# Substitutions in a minibinder against citrate lyase holo-[acyl-carrier protein] synthase

The starting design is a helical minibinder of 63 residues, directed at citrate lyase holo-[acyl-carrier protein] synthase from Tissierellia. All structures and effects described here come from prediction rather than experiment, and real binding may differ.

Target sequence, possibly one domain of the protein: MGEEIFYQILQSREDRASFQEEIINKYNNPIISFTLNIPGPKKDSEGYRKIHDLGMELIWNKLRELGYNIEYRSKKDKSTGPEGYFSVDIDPLVLKKVTVKIEEEHELGRLFDIDVFDKNHEQVGRRDLGINPRRCLICEEQAKVCSRAGTHSLEELIHKIDNIYNLYFHNF

Starting binder: QRTPLERLSQFSDKQKKIIFKGFRAVWEDLGENGNLTFEETEARVGKVSNEEFEKLMLRALLP

The predicted pose of the binder on its target:
């Protein structure tokens, strides 16, 4: 594997951070930065874009259902994966609770990575709510622990993701 | 075949800072000392095999 994928990932992280700052500077509110929790170098596909589109609708609908005004919403489909952004006039801890509930309760929620940043561009995490980190896709361990220990192969993780996708969309 | 440090030389200093922060986080999660300066991190990277370097890069950047 050449270093090209690492350059792309580093550039995409810089681009996302810059765009997040741009949105925060324009609207002066907390933001959501929404990506998919997909391991390995293949970050984009028609299926992944479909999952992400659904996640965008879930976030939108939930915030509107709760009565919050969404000041900005956009989506960027990139080879490094789909990116979603929202700016919302809401307490950032409340926003994080909403995002965690989506991640934990929806059938596709384990594939969502819904990050919250306050108006100082500081990340609001599960720790700030006193709740457990994201769990591994395959087992009951923390996702971070399994990923860094290499407990599950890339093939095993992708197979699990494919199963989640097919079950939700009733593909056999 | 290029060493880990030679492979890193193609990244900017800003990019290396991000990469090394990731490496230190991986080491902390494995129960090792991740409280290292940039220079200490670089010295440690100079001692790892290409196989371990690849694992560190994947875990830091493509978790």
């Amino acid at each position: 594997m050449g270093e090209e994928i690492f350059y792309q990932i580093l550039q995409s992280r810089e681009d996302r951070a810059s765009f997040q700052e741009e949105i925060i500077n324009k609207y002066n509110n907390p933001i959501i930065s929404f990506t998919l929790n997909i391991p390995g170098p293949k970050k984009d596909s028609e299926g992944y874009r479909k999952i992400h589109d659904l996640g965008m609708e879930l976030i939108w609908n939930k915030l509107r259902e709760l009565g919050y005004n969404i000041e900005y919403r956009s989506k960027k489909d990139k080879s490094t994966g789909p990116e979603g952004y929202f700016s919302v006039d809401i307490d950032p801890l409340v926003l994080k609770k909403v995002t965690v509930k989506i991640e934990e309760e929806h059938e596709l929620g384990r594939l969502f990575d819904i990050d919250v940043f306050d108006k100082n561009h500081e990340q609001v995490g599960r720790r700030d709510l006193g709740i457990n980190p994201r769990r591994c896709l395959i087992c009951e361990e923390q996702a971070k622990v399994c990923s860094r220990a290499g407990t599950h192969s890339l093939e095993e993780l992708i197979h699990k993701i494919d199963n989640i996708y097919n079950l939700y969309f009733h593909n056999f | 075949q290029r060493t880990p440090l030679e492979r890193l030389s193609q990244f900017s200093d800003k990019q290396k800072k991000i990469i090394f922060k990731g490496f230190r986080a991986v080491w902390e999660d494995l129960g090792e000392n991740g409280n290292l300066t940039f220079e200490e991190t670089e010295a440690r990277v100079g001692k790892v095999s290409n196989e371990e370097f690849e694992k560190l890069m994947l875990r830091a950047l493509l978790p």

The binder lies mainly along the target's N-terminal helix. Its Phe11, Ile18, Ile19, Met57, Leu58, Leu61 and Leu62 together cover target Phe6, Tyr7, Ile9 and Leu10. Around this nonpolar patch, binder Arg2 and Arg7 form salt bridges with target Glu3, and binder Lys14 pairs with target Glu14. At a second patch, binder Val26, Asp29 and Arg59 meet target Arg148.

## Glutamate in place of Asp29

With glutamate in place of Asp29, in the binder's second helix, the modeled complex is stabilized. The salt bridge to target Arg148 is lost, but the longer side chain still lies against that arginine and also reaches target Val145. Binder Leu62 gains contacts with target Ile5, Gly40 and Pro41, so added packing may outweigh the lost charge pair. This mutant becomes the current lead.

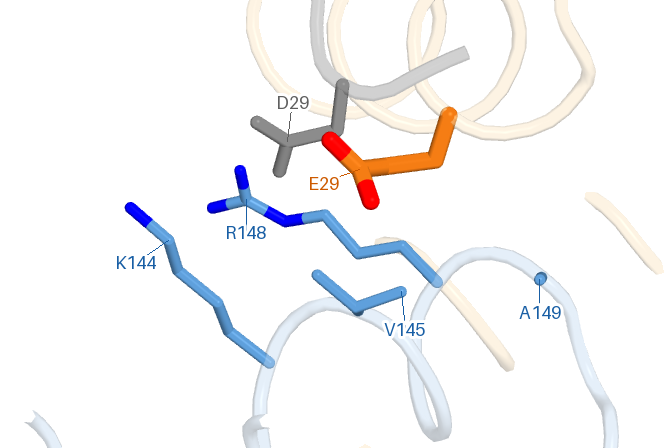
Glutamate in place of Asp29 near target Val145 and Arg148, with the old side chain gray, the new one orange and target residues blue. Throughout, dashed lines are the polar contacts of just the one model drawn; the text counts only contacts that most of the models share.

## Asparagine in place of Glu29 and methionine in place of Leu30

With asparagine in place of Glu29 and methionine in place of Leu30, the binder is expected to gain affinity over the current lead. Asn29 keeps the packing on target Val145 and Arg148, and its amide adds a hydrogen bond to the Val145 backbone. Leu30 rests on target Ala149, whereas Met30 has no stable partner. Neither substitution can be credited alone, and both are carried forward.

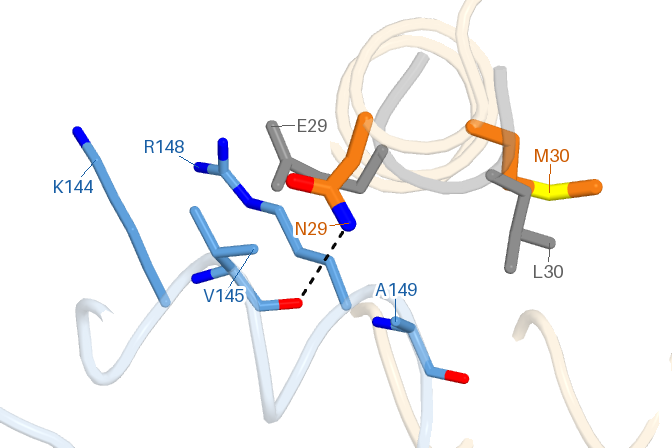
Asparagine in place of Glu29 and methionine in place of Leu30, beside target Val145, Arg148 and Ala149.

## Aspartate in place of Asn29

Carrying aspartate in place of Asn29, the predicted complex appears far less stable than the current lead. Packing on target Arg148 remains, but both the packing and the hydrogen bond with target Val145 disappear. A charged aspartate cannot donate a hydrogen bond as the amide does, which may matter in this pose. Asn29 stays.

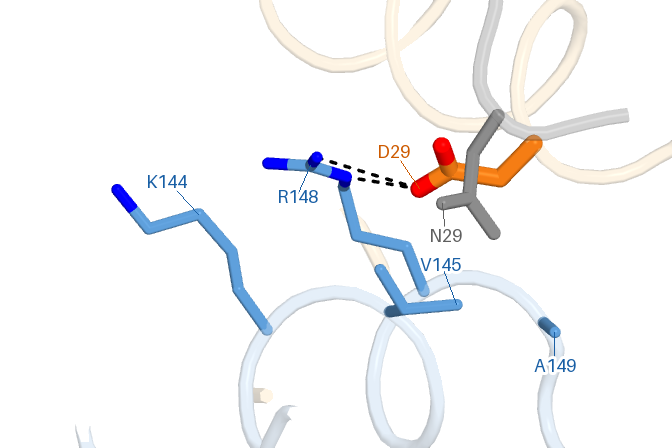
Aspartate in place of Asn29, near target Val145 and Arg148.

## Glutamate in place of Lys14

Glutamate in place of Lys14, in the second helix, is predicted to be strongly affinity-enhancing. The salt bridge to target Glu14 goes, and the new side chain has no lasting contact. The binder shifts: its Phe11 leaves target Phe6 and Leu10 and picks up Glu4, its Ile18 gains target Tyr7, and its Ile19 gains target Phe6. The charge reversal may disfavor the old pose and allow a better fit along the helix. This mutant is the new lead.

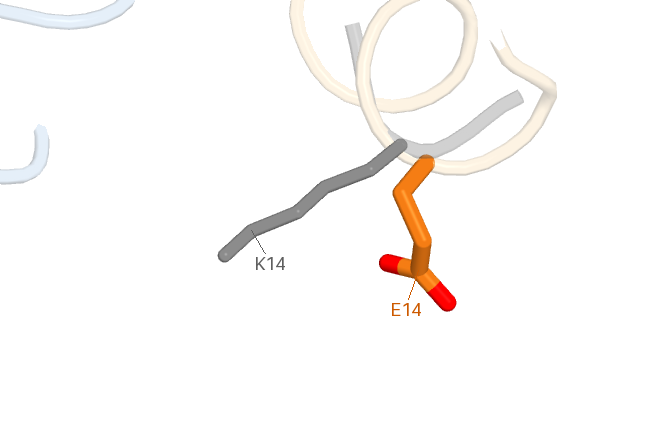
Glutamate in place of Lys14, with the old binder laid onto the new pose and no target residue close enough to draw.

## Lysine in place of Arg7 and aspartate in place of Met30

For the mutant with lysine in place of Arg7 and aspartate in place of Met30, predicted binding deteriorates sharply. Lys7, in the first helix, touches target Glu3 without arginine's salt bridge, while position 30 only grazes the target either way. Binder Phe11 slides back to target Phe6 and Leu10. The lost bridge is a plausible cause, though the substitutions are not separated, and neither is kept.

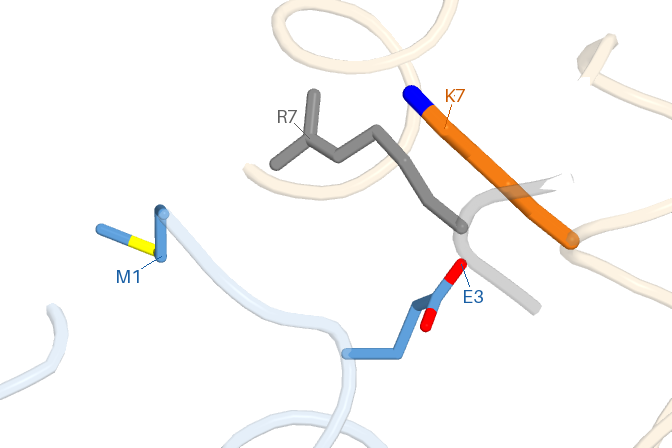
Lysine in place of Arg7, near target Met1 and Glu3.

## Phenylalanine in place of Met30 and methionine in place of Ala60

When phenylalanine in place of Met30 and methionine in place of Ala60 are modeled together, the complex is greatly destabilized. Phe30, like methionine, only brushes target Arg148. Met60, in the fourth helix, adds target Leu10 to alanine's contacts with Phe6 and Arg13. However, binder Phe23 loses target Phe6, and binder Glu54 loses its hydrogen bond to target Met1. Crowding at position 60 is possible but unproven. The lead is unchanged.

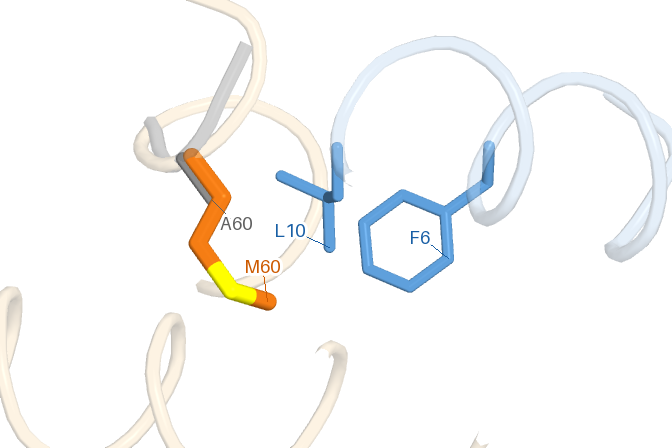
Methionine in place of Ala60, beside target Phe6 and Leu10.

## Tyrosine in place of Met30

With tyrosine in place of Met30, the binder is expected to roughly match the current lead in affinity. Tyrosine packs against target Arg148 and hydrogen-bonds to its backbone, where methionine makes only glancing contact. These additions bring no clear benefit, perhaps because they lie at the edge of the interface. Met30 stays.

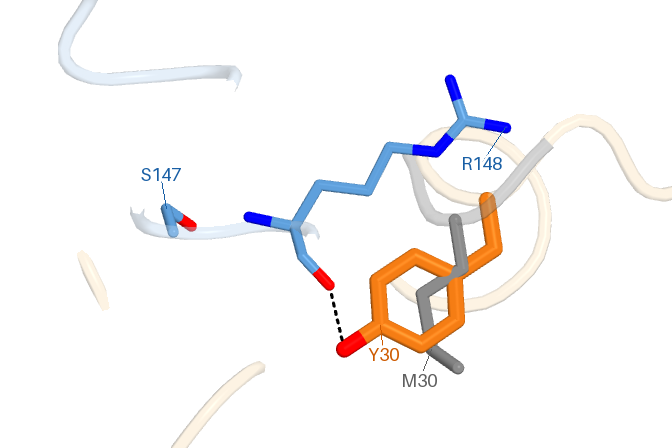
Tyrosine in place of Met30, next to target Ser147 and Arg148.

## Tyrosine in place of Leu62

Carrying tyrosine in place of Leu62, in the binder's tail, the modeled complex appears much less stable. Leucine sits against target Pro39 and Ser147, with its backbone hydrogen-bonded to target Arg13. Tyrosine gives these up for target Ile9, Gly40, Pro41 and Lys43, and the shifted binder loses Gln15 and Ile18 packing on target Tyr7. The ring may be too bulky for leucine's site. Leu62 is retained.

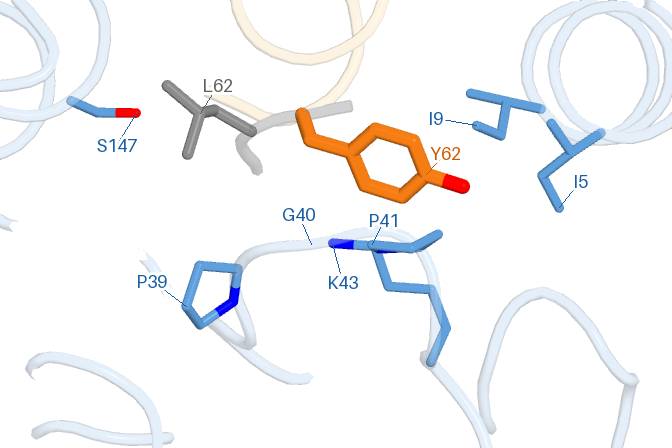
Tyrosine in place of Leu62, among target Ile9, Pro39, Gly40, Pro41, Lys43 and Ser147.

## Isoleucine in place of Arg7

Isoleucine in place of Arg7 is computed to be strongly affinity-reducing. It still touches target Glu3 but has no charge to pair with it, and binder Phe11 loses target Glu4. As with the lysine-bearing mutant, the loss accompanies a missing salt bridge, suggesting that arginine's long reach and guanidinium group anchor this end. Arg7 stays.

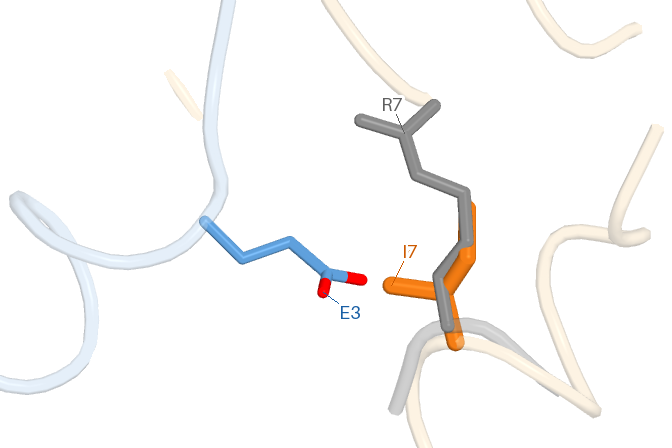
Isoleucine in place of Arg7 near target Glu3, with the old binder laid onto the new pose.

## Lysine in place of Met57

For the mutant with lysine in place of Met57, predicted binding is essentially unchanged. This fourth-helix position still packs on target Met1 and Phe6, and now adds a hydrogen bond to the Met1 backbone and a salt bridge to target Glu3. Binder Glu54 also comes close to Glu3, and their like charges may cancel the gain. The lead keeps Met57.

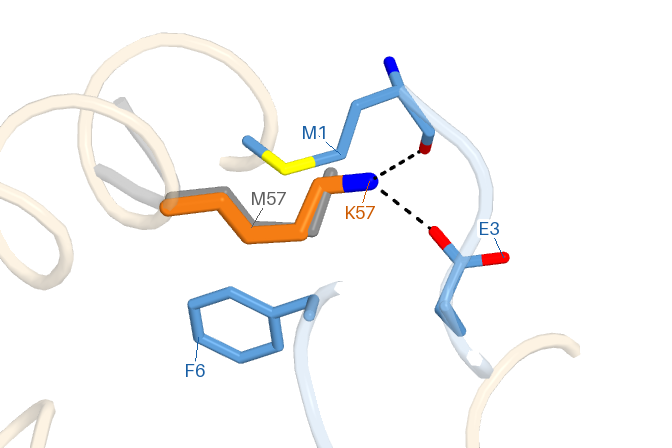
Lysine in place of Met57, beside target Met1, Glu3 and Phe6.

## Aspartate in place of Asn29

When aspartate in place of Asn29 is modeled on the current lead, which now carries Glu14, the complex is about as stable as before. Asparagine here only skims target Lys144, Ser147 and Arg148, so there is no Val145 hydrogen bond to lose. Aspartate forms salt bridges with Lys144 and Arg148, without clear advantage. The cost of this substitution seems to depend on the pose. Asn29 remains.

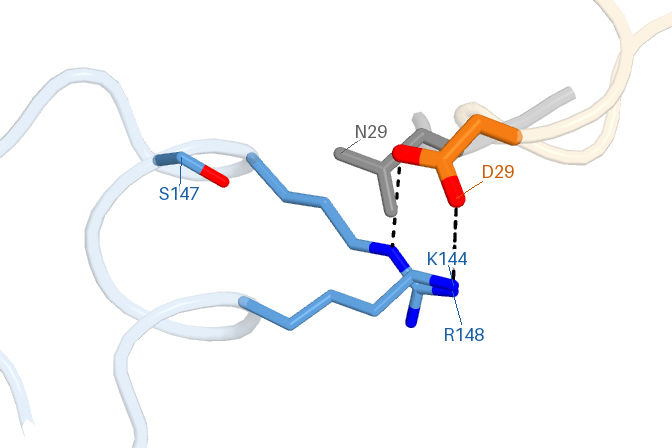
Aspartate in place of Asn29, near target Lys144, Ser147 and Arg148.

## Proline in place of Ile19

With proline in place of Ile19, the binder is expected to lose much of its affinity. Isoleucine packs on target Phe6 and Tyr7, whereas the mutant cannot be placed on the target reliably. Proline lacks a backbone amide hydrogen and probably disrupts the second helix, besides removing a nonpolar contact. Ile19 is kept.

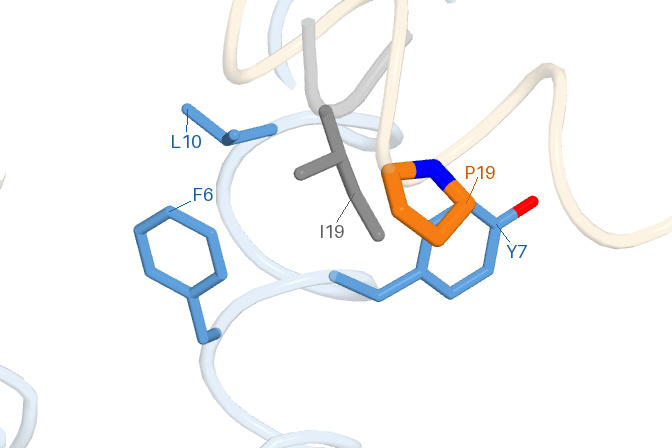
Proline in place of Ile19 near target Phe6, Tyr7 and Leu10, with the mutant laid onto the earlier design's pose.

## Tyrosine in place of Lys21 and glutamine in place of Met30

Carrying tyrosine in place of Lys21 and glutamine in place of Met30, the predicted complex appears far less stable. Lys21, in the second helix, forms a salt bridge with target Glu14, but neither new residue holds any contact. The binder moves, and its Gln15 and Ile18 leave target Tyr7. Losing the bridge may be responsible, although glutamine's share is unknown. Both are set aside.

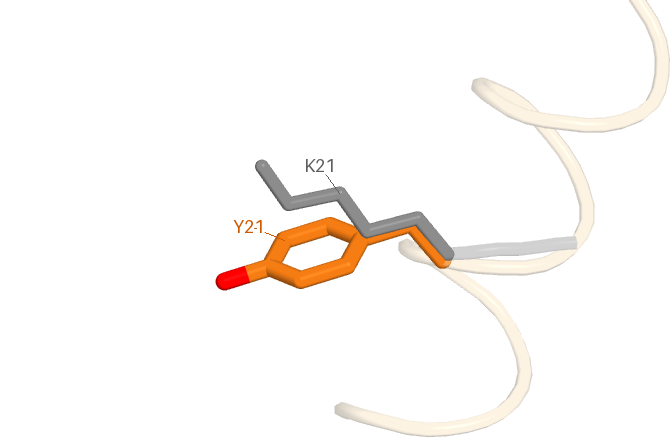
Tyrosine in place of Lys21, with the old binder laid onto the new pose and no target residue near enough to draw.

## Methionine in place of Leu61

Methionine in place of Leu61, in the fourth helix, is predicted to be about affinity-neutral. Both residues pack among target Met1, Phe6, Ile9, Gly40 and Pro41. The mutant adds a backbone hydrogen bond to target Arg13, while binder Glu54 loses its bond to target Met1. The pocket seems to accept either nonpolar side chain, and Leu61 stays.

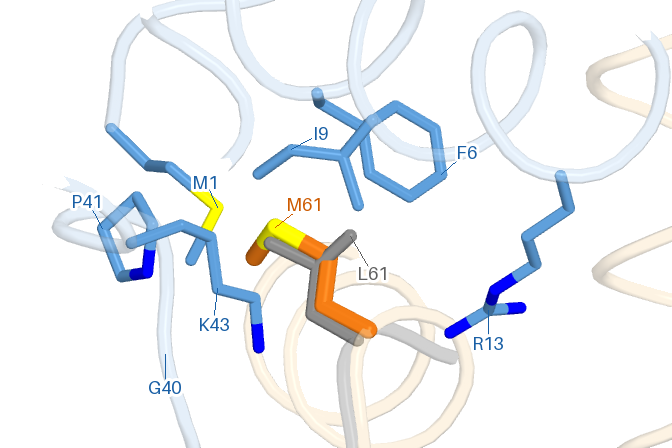
Methionine in place of Leu61, among target Met1, Phe6, Ile9, Gly40 and Pro41.

## Glycine in place of Gln15

For the mutant with glycine in place of Gln15, predicted binding weakens greatly. Glutamine lies against target Tyr7, while glycine scarcely reaches target Leu10. The pose shifts, pulling binder Ile18 off Tyr7 and binder Ile19 off target Phe6. Glycine removes a packing surface and may also loosen the second helix. Gln15 is retained.

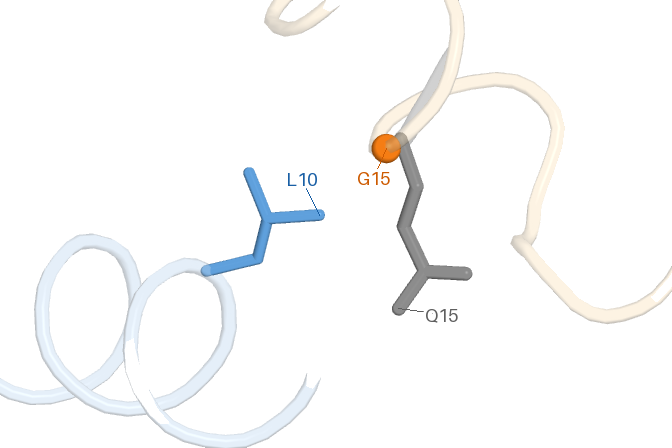
Glycine in place of Gln15 near target Leu10, with the old binder laid onto the new pose.

## Asparagine in place of Pro63

When asparagine in place of Pro63 is modeled, the complex is severely destabilized. The terminal proline rests on Asn37 and Ile38 in a target loop, but asparagine meets target Ser147 instead. Binder Phe11, Ile18 and Ile19 also lose contacts as the pose moves, suggesting that the rigid ring helps position the whole binder. Pro63 stays.

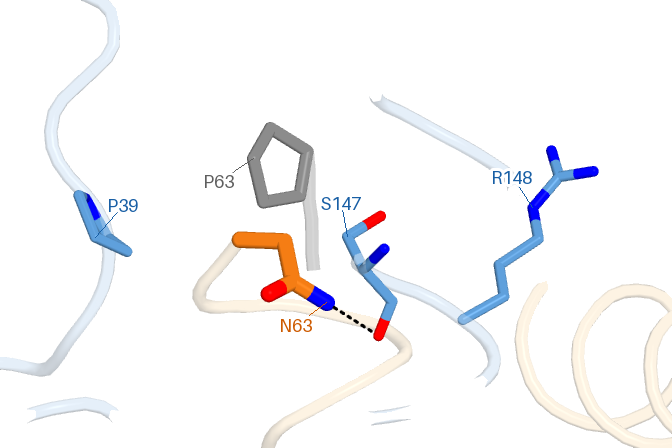
Asparagine in place of Pro63 near target Pro39, Ser147 and Arg148, with the old binder laid onto the new pose.

## Isoleucine in place of Arg2

With isoleucine in place of Arg2, the binder is expected to suffer a large loss in affinity. Neither residue holds a contact from this N-terminal loop, yet the pose shifts, and binder Ile18 and Ile19 lose target Tyr7 and Phe6, respectively. Local contacts do not explain the result. Arg2 is kept.

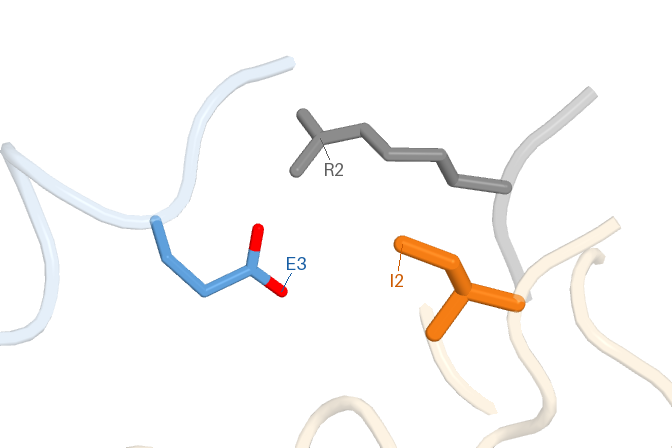
Isoleucine in place of Arg2, near target Glu3.

## Phenylalanine in place of Arg2 and isoleucine in place of Ala60

Carrying phenylalanine in place of Arg2 and isoleucine in place of Ala60, the modeled complex appears less stable than the current lead. Position 2 still has no consistent partner. Ile60 keeps alanine's contacts with target Phe6 and Arg13 and adds Leu10. These contacts do not account for the loss, which could come from either substitution. Neither is adopted.

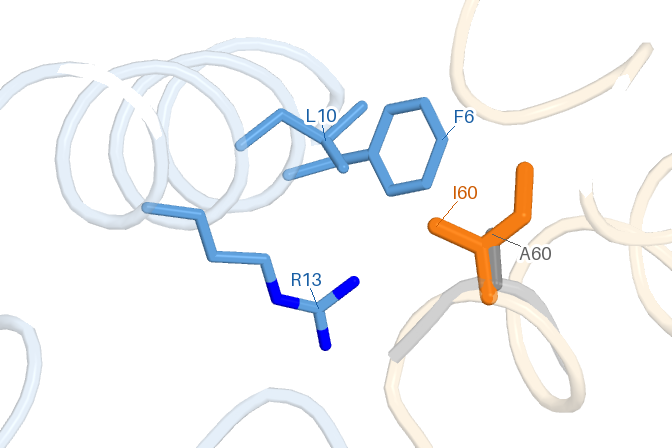
Isoleucine in place of Ala60, beside target Phe6, Leu10 and Arg13.

## The resulting design and what the predictions favor

The best design carries glutamate in place of Lys14, asparagine in place of Asp29 and methionine in place of Leu30. It is predicted to bind far better than the starting design, with a confidently modeled interface.

Final binder: QRTPLERLSQFSDEQKKIIFKGFRAVWENMGENGNLTFEETEARVGKVSNEEFEKLMLRALLP

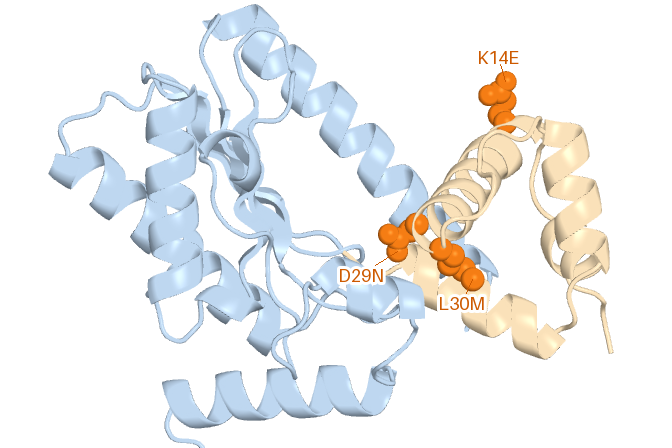
The whole final complex, with the target pale blue, the binder pale orange and side chains that differ from the start as orange spheres.

The predictions favor close packing along the target's N-terminal helix. Binder Phe11, Gln15 and Ile18 cover target Tyr7, while binder Ile19, Phe23, Met57, Ala60 and Leu61 surround target Phe6. Most are nonpolar, though lysine is tolerated at 57, as is methionine at 61. Salt bridges flank this patch, from binder Arg7 to target Glu3 and from binder Lys21 to target Glu14. The tail favors compact Leu62 and rigid Pro63 against target residues 37 to 39.

At binder position 14, glutamate is favored over lysine, apparently for the pose it allows. In that pose, extra contacts from binder positions 29 and 30 to target Arg148 bring no clear gain.

The predictions argue against proline at binder position 19, glycine at 15, tyrosine at 62, asparagine at 63, and replacing Arg7 or Arg2, although Arg2's role is unexplained. Larger residues at 60 and the loss of Lys21 also warrant caution, but these appear only in paired substitutions.